# Tuning a minibinder against riboflavin kinase

The starting design is a helical minibinder of 94 residues, set against riboflavin kinase from Rhodobacterales.

Target: MTVAQSLFWIHGPVISGEQRGRELGFPTANMSIDGLHPPAFGVYAVLVDVLEGPHKGSYHGAASIGVRPMFGENKANLETYLFDFKGDLYGAPLSVGLVEHLRGEEKFDSLEALITQMDADCTRARAILEAL

Starting binder: QSALDKLKSNPKLLKEYIKFMKLLKKRLKKDYKGSADKASHFEWLGKISLYGNLIFGEVFEDFLDSVQEAAAESDITFDDIIDMIDDLIDELEQ

Co-folded model of the target and the binder:
Amino acid sequence: MTVAQSLFWIHGPVISGEQRGRELGFPTANMSIDGLHPPAFGVYAVLVDVLEGPHKGSYHGAASIGVRPMFGENKANLETYLFDFKGDLYGAPLSVGLVEHLRGEEKFDSLEALITQMDADCTRARAILEAL
Amino acid sequence: QSALDKLKSNPKLLKEYIKFMKLLKKRLKKDYKGSADKASHFEWLGKISLYGNLIFGEVFEDFLDSVQEAAAESDITFDDIIDMIDDLIDELEQ
Repeated sequence: MTVAQSLFWIHGPVISGEQRGRELGFPTANMSIDGLHPPAFGVYAVLVDVLEGPHKGSYHGAASIGVRPMFGENKANLETYLFDFKGDLYGAPLSVGLVEHLRGEEKFDSLEALITQMDADCTRARAILEAL
Repeated sequence: QSALDKLKSNPKLLKEYIKFMKLLKKRLKKDYKGSADKASHFEWLGKISLYGNLIFGEVFEDFLDSVQEAAAESDITFDDIIDMIDDLIDELEQ
């Protein structure tokens, strides 16, 4: 059994961003997981398969799973950041494999602390995924 | 009702979002001042989206979409991104 065969995979289309094609996209993809049996919220190291389109291929990334309670929205979302990626993923079918739970939901003492942790999470995710 | 209008109706969150955008500007000016590398701008903003979107949701996504829209229409610079942040802060502080 390979590591990929043992992962929890989330499948679905990218739903964030504009429908217009863009020459420069952010290396992120938003996917709804509302109605799924959700894994623990927090930040993960992930494998990402883009299944169709001009960016079809396999990538490493980091993802966050959570809800957006600020505006009364309770939908669970998966936000995935693809390492070393350029392009527009809107509408693309993705398969995201959760390799390792890096951290849960946490409060931060400051916005600067949040940004510092973001960088550390991505650095840790890269290291984990390179060792596979 | 737009995500920006919803934010403006919640003074505590509005104050926190203005603080976040000011910190983002300060960090960008410190780390990327003088850089012409367009890819560095998008990579760093992508990293921030993991946490900014969880806390501020659609309103931060709208800001990132605005940056992408501007980049699609012209070669934007680091200073252009800073100007977009300043314009947003000015609007929020009205």

Binder helix 3 lies across target strands and reaches target M118, helix 2 rests on target L111, and helix 4 covers target F26. Every structure and binding outcome here is a prediction from a modeled interface, not a measurement.

Each round mutates the template, the best design so far. Mutations carry forward only when the variant becomes the new template.

## Round 1: F42I + K47P + N53G

Q: In binder helix 3, F42 rests on target L24 and F26, K47 lies against target Y81, M118 and C122, and N53 hydrogen-bonds to target E79. What happens when all three change?

A: The variant ranks about level. I42 still meets target F26, P47 meets target D119 and C122, and G53 loses the bond. Fresh contacts nearby may offset the losses.

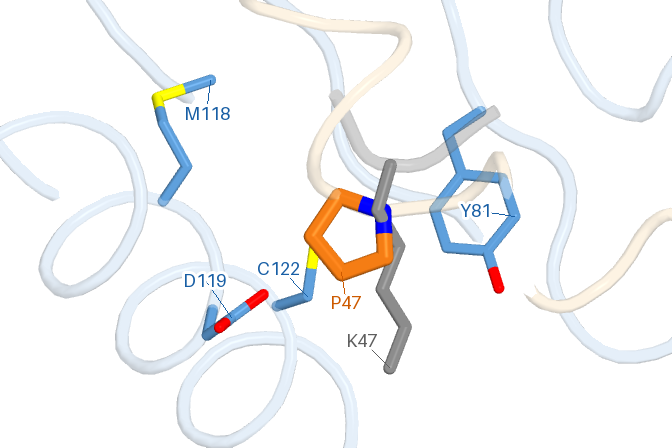
K47P beside target Y81, M118, D119 and C122, with the old side chain gray, the new orange and target residues blue. The close-ups each come from a single predicted structure, whose polar contacts are dashed; some don't hold up in repeat predictions, and the text doesn't count them.

## Round 2: E43F + E61V

Q: Binder E43 pairs with target R126. Binder E61, in helix 4, bonds to target N30 and R68, near the like-charged E79. How do hydrophobic replacements fare?

A: They rank worse, with no reliable pose. Neither can make those polar bonds, a plausible cost, though their effects cannot be separated.

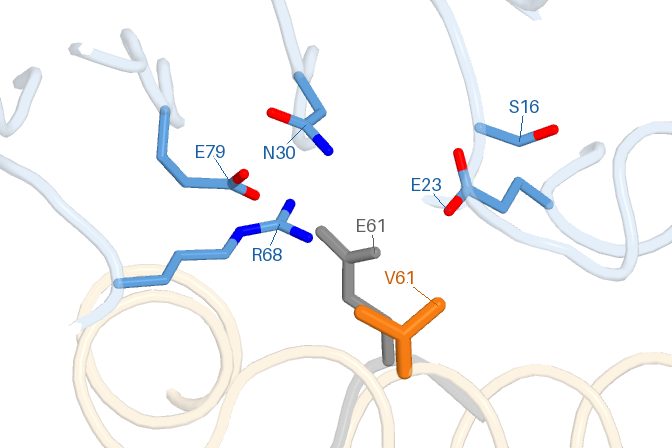
E61V near target N30, R68 and E79.

## Round 3: L7G + G57Q

Q: Binder L7, in helix 1, grazes target F71, and loop residue G57 grazes target R68. Do such marginal positions matter?

A: The predicted effect is negative, and placement becomes uncertain. Contacts do not explain it; glycine might destabilize helix 1.

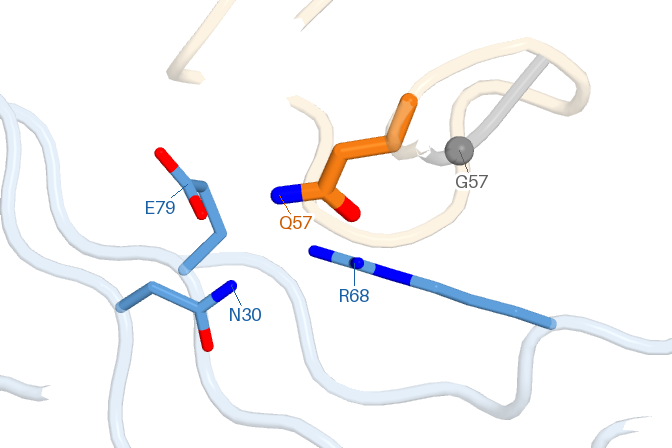
G57Q near target N30, R68 and E79, with the variant overlaid on the earlier pose.

## Round 4: F20L + G46S

Q: Binder F20, in helix 2, leans on target L111, while G46, in helix 3, skims target P27, T28 and Y81. What follows from shrinking one and enlarging the other?

A: The pair scores below the template and finds no dependable pose. Lost packing or crowding around the serine could be responsible.

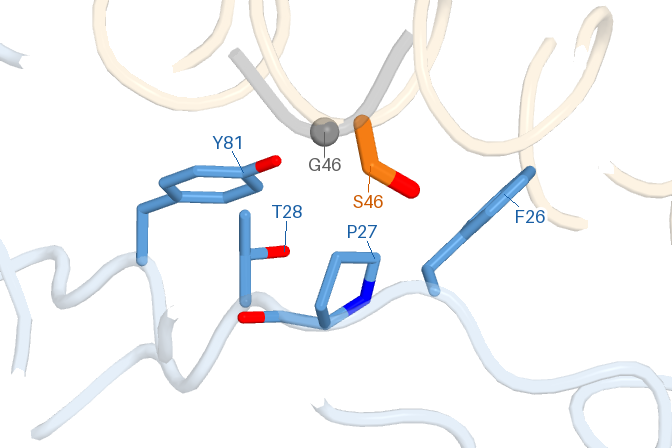
G46S beside target P27, T28 and Y81.

## Round 5: L23F + A39G

Q: Binder L23, in helix 2, contacts target L111, E112 and I115, and A39 brushes target K86. How does this pair rank?

A: Much like the template. F23 keeps the same partners and G39 stays peripheral, so extra bulk seems to add little.

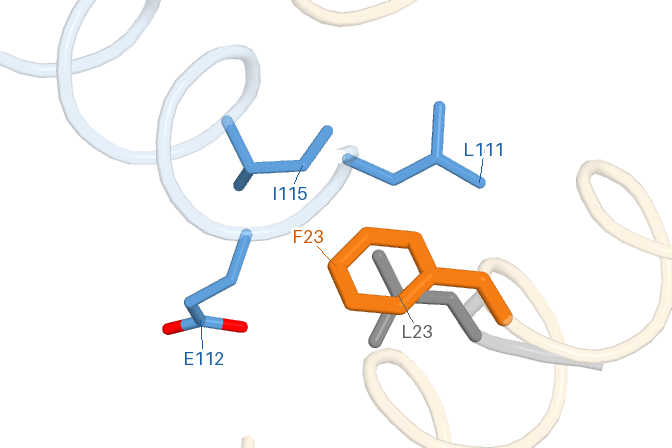
L23F against target L111, E112 and I115.

## Round 6: E61D + Q68G

Q: In binder helix 4, E61 bonds to target N30 and R68, and Q68 lies on target R22, G25 and F26. What does shortening both do?

A: The variant ranks better and becomes the template. D61 keeps its bond to target N30, and both it and binder D65 form salt bridges with target R20. G68 makes little contact. Together the mutations may let helix 4 settle against that arginine.

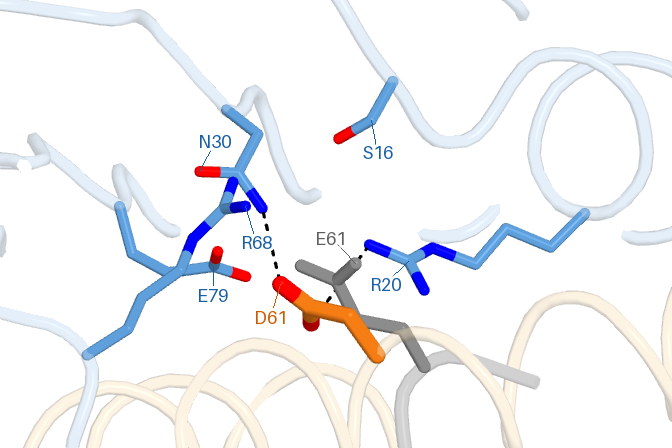
E61D among target R20, N30, R68 and E79.

## Round 7: N10S + E69A

Q: Binder loop residue N10 has no lasting target contact, and E69, in helix 4, touches target Q19. What changes with smaller residues?

A: The ranking hardly moves. S10 stays clear and A69 only grazes target Q19, suggesting that this contact contributes little.

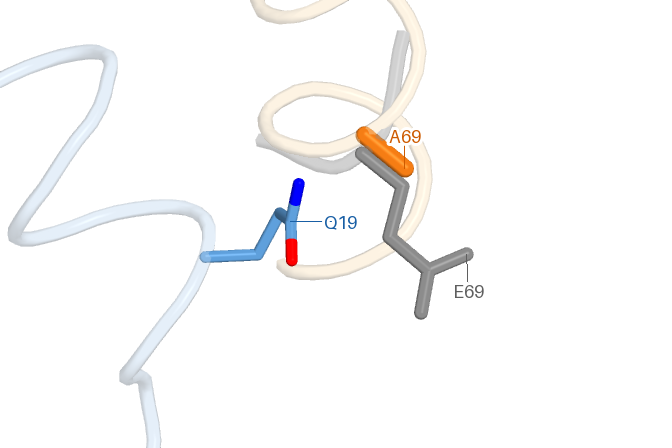
E69A beside target Q19.

## Round 8: K47I + G57E + A71I

Q: Binder K47 lies along target Y81, M118 and C122 and now pairs with target D119. Binder G57 brushes target R68, and A71, in helix 4, brushes target E23 and L24. What is the combined effect?

A: It is predicted to be negative, without a trustworthy pose. Isoleucine cannot form the salt bridge, but K47P was tolerated in round 1, so the cause remains open.

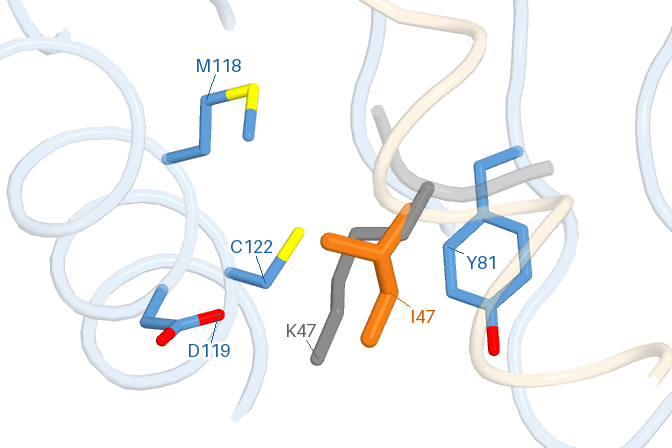
K47I near target Y81, M118, D119 and C122.

## Round 9: E16D + Y51H + E69L

Q: Binder Y51, in helix 3, sits on target L114 and M118 and hydrogen-bonds to target D121. Binder E16 has no steady partner, and E69 touches target Q19. Where does this variant land?

A: Roughly even with the template. H51 keeps the packing and bonds to target R103 instead, so either polar ring appears to fit. D16 and L69 behave like their predecessors.

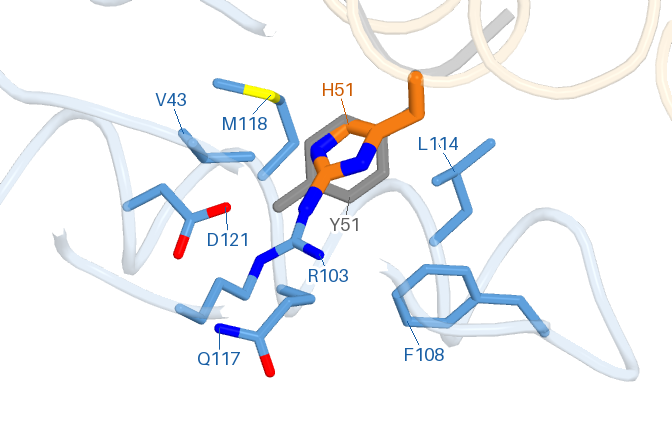
Y51H among target R103, L114, M118 and D121.

## Round 10: S49A + G57Y

Q: Binder S49, in helix 3, hydrogen-bonds to target E79, while G57 skims target R68. How do alanine and tyrosine compare?

A: The predicted effect is neutral. A49 loses the bond, while Y57 reaches target R68 and M70 and bonds to target E73. Gain and loss may cancel; glycine is evidently not essential at 57.

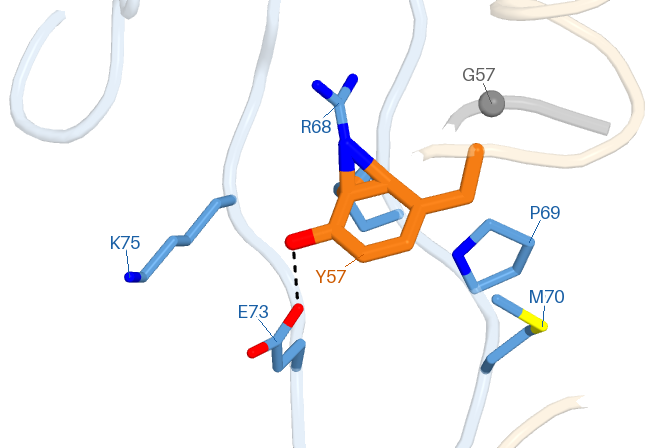
G57Y near target R68, M70 and E73.

## Round 11: F20Q + A71K

Q: Binder F20 rests on target L111, and A71 lightly meets target E23 and L24. What do polar replacements bring?

A: The variant scores far below the template, with no convincing pose. Glutamine probably suits the hydrophobic contact poorly, though lysine could also crowd its site.

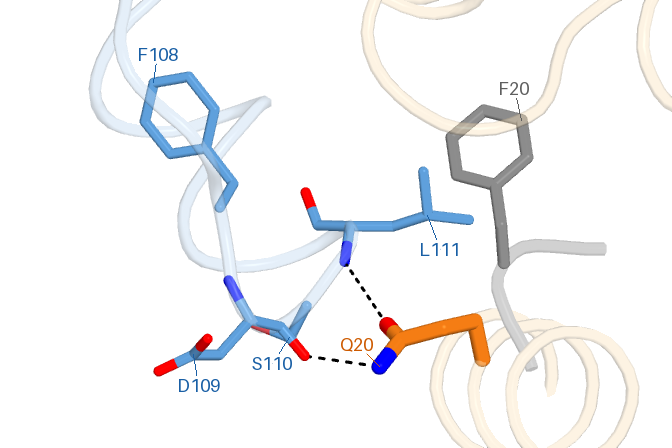
F20Q near target F108 and L111.

## Round 12: F20L

Q: Binder F20 contacts target L111. What does leucine do alone?

A: The design ranks about the same. L20 still covers target L111, so an aliphatic side chain seems sufficient. This points toward G46S in round 4, although the template differed then.

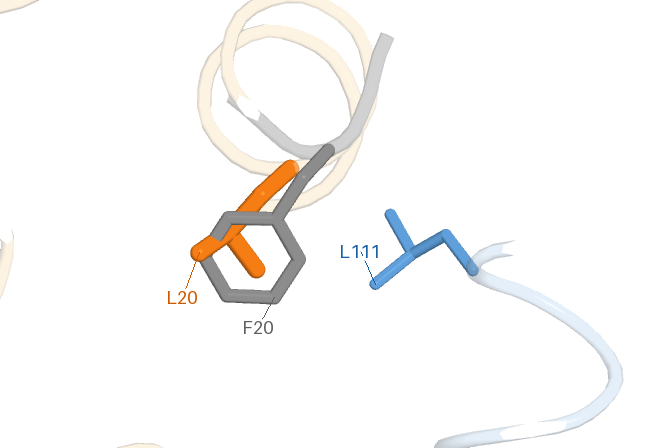
F20L against target L111, with the old binder overlaid on the new pose.

## Round 13: L23E + W44F

Q: Binder L23 touches target L111, and W44, in helix 3, touches target I115. How do an acid and a smaller ring fare?

A: They score above the template and are kept. E23 hydrogen-bonds to the backbone of target L111, and F44 reaches both target I115 and M118. Binder K19 also gains a bond to the backbone of target D109. The acid may cap the start of a target helix, but either mutation could supply the gain.

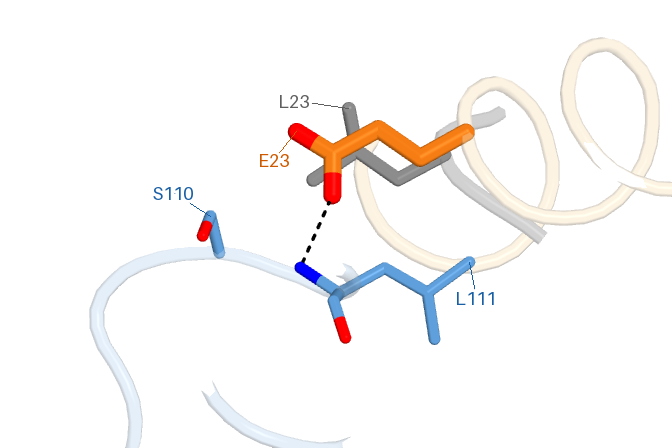
L23E beside target S110 and L111.

## Round 14: E23L + D61A

Q: Binder E23 bonds to the target L111 backbone, and D61 to target R20, N30 and R68. What if both become nonpolar?

A: The result ranks worse. L23 packs against target L111, E112 and I115 without the backbone bond, and A61 only brushes target R20. Losing polar anchors at both sites is the likely cost.

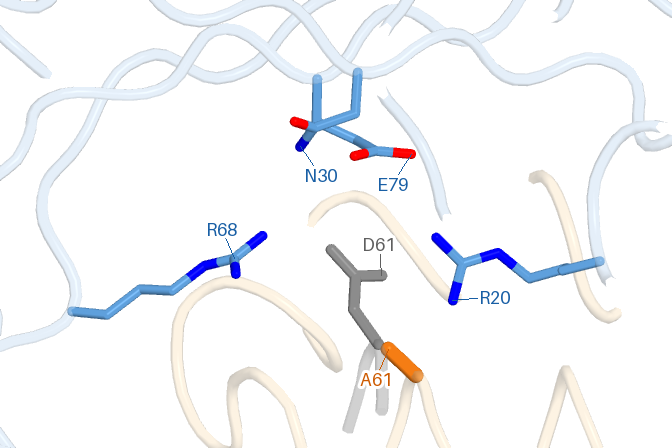
D61A near target R20, N30, R68 and E79.

## Round 15: D61N

Q: Binder D61 pairs with target R20 and R68 but sits near acidic target E79. What does removing its charge do?

A: The predicted effect is positive, making this the template. N61 hydrogen-bonds to target R20 and E79, while binder K19 and F20 pick up target F108. The amide probably replaces repulsion with a bond, outweighing the lost salt bridges.

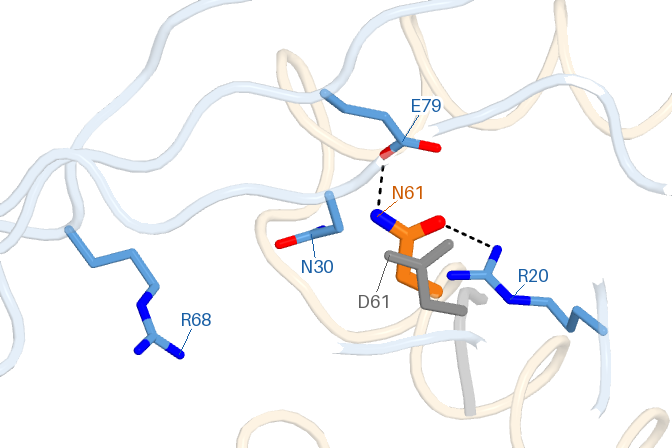
D61N among target R20, N30, R68 and E79.

## Round 16: N53G + N61D

Q: Binder N53 now only skims target S64, N77 and E79, while N61 bonds to target R20 and E79. How does this pair score?

A: Far below the template. D61 regains its salt bridges but again faces target E79, and binder K19 and F20 lose target F108. Renewed repulsion fits round 15. G53 makes little contact and may add to the drop, though it was tolerated in round 1.

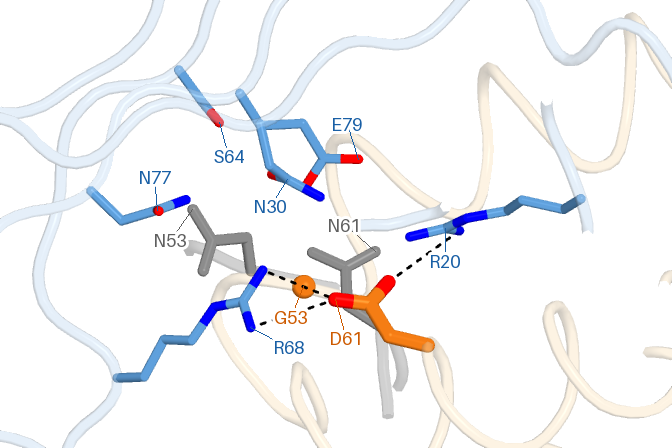
N61D and N53G near target R20, S64, R68 and E79.

## Round 17: E43K + I48L + D90K

Q: In binder helix 3, E43 hydrogen-bonds to target Y81 and I48 touches target M118. Binder D90, in helix 5, has no steady partner. What do these mutations do?

A: The variant ranks better and is adopted. L48 spans target L111, L114 and M118, K43 loses the bond, and K90 stays clear. Fuller hydrophobic packing is a plausible reason, though the charge reversals may contribute.

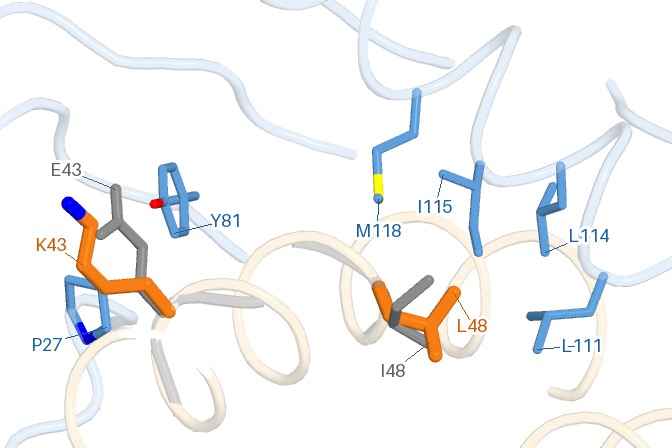
I48L and E43K near target Y81, L111, L114 and M118.

## The resulting design

The best design carries L23E + E43K + W44F + I48L + E61N + Q68G + D90K. It ranks far better than the start, with a confidently predicted interface.

Final binder: QSALDKLKSNPKLLKEYIKFMKELKKRLKKDYKGSADKASHFKFLGKLSLYGNLIFGEVFNDFLDSVGEAAAESDITFDDIIDMIDDLIKELEQ

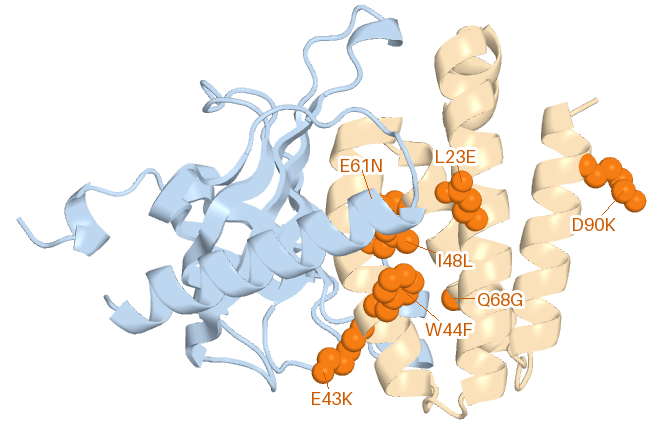
The final complex, with the target pale blue, the binder pale orange and changed side chains as orange spheres.

## What this target wants

The predictions favor hydrophobic binder residues over target F108, L111, L114, I115 and M118: phenylalanine or leucine at 20, F44, L48 and a polar ring at 51. Binder L50 lies on the target strands, and F42, L45 and L64 cover target F26, though L45, L50 and L64 were never varied.

Around that core, they favor an acid at binder 23 for the target L111 backbone, and small G68 with D65 paired to target R20. The clearest preference is neutral, polar asparagine at binder 61, between target R20 and E79.

They disfavor an acid or a nonpolar residue at 61. Glutamine at 20, serine at 46, glycine at 7 and bulk at 71 also merit caution, although each was tried only alongside other mutations.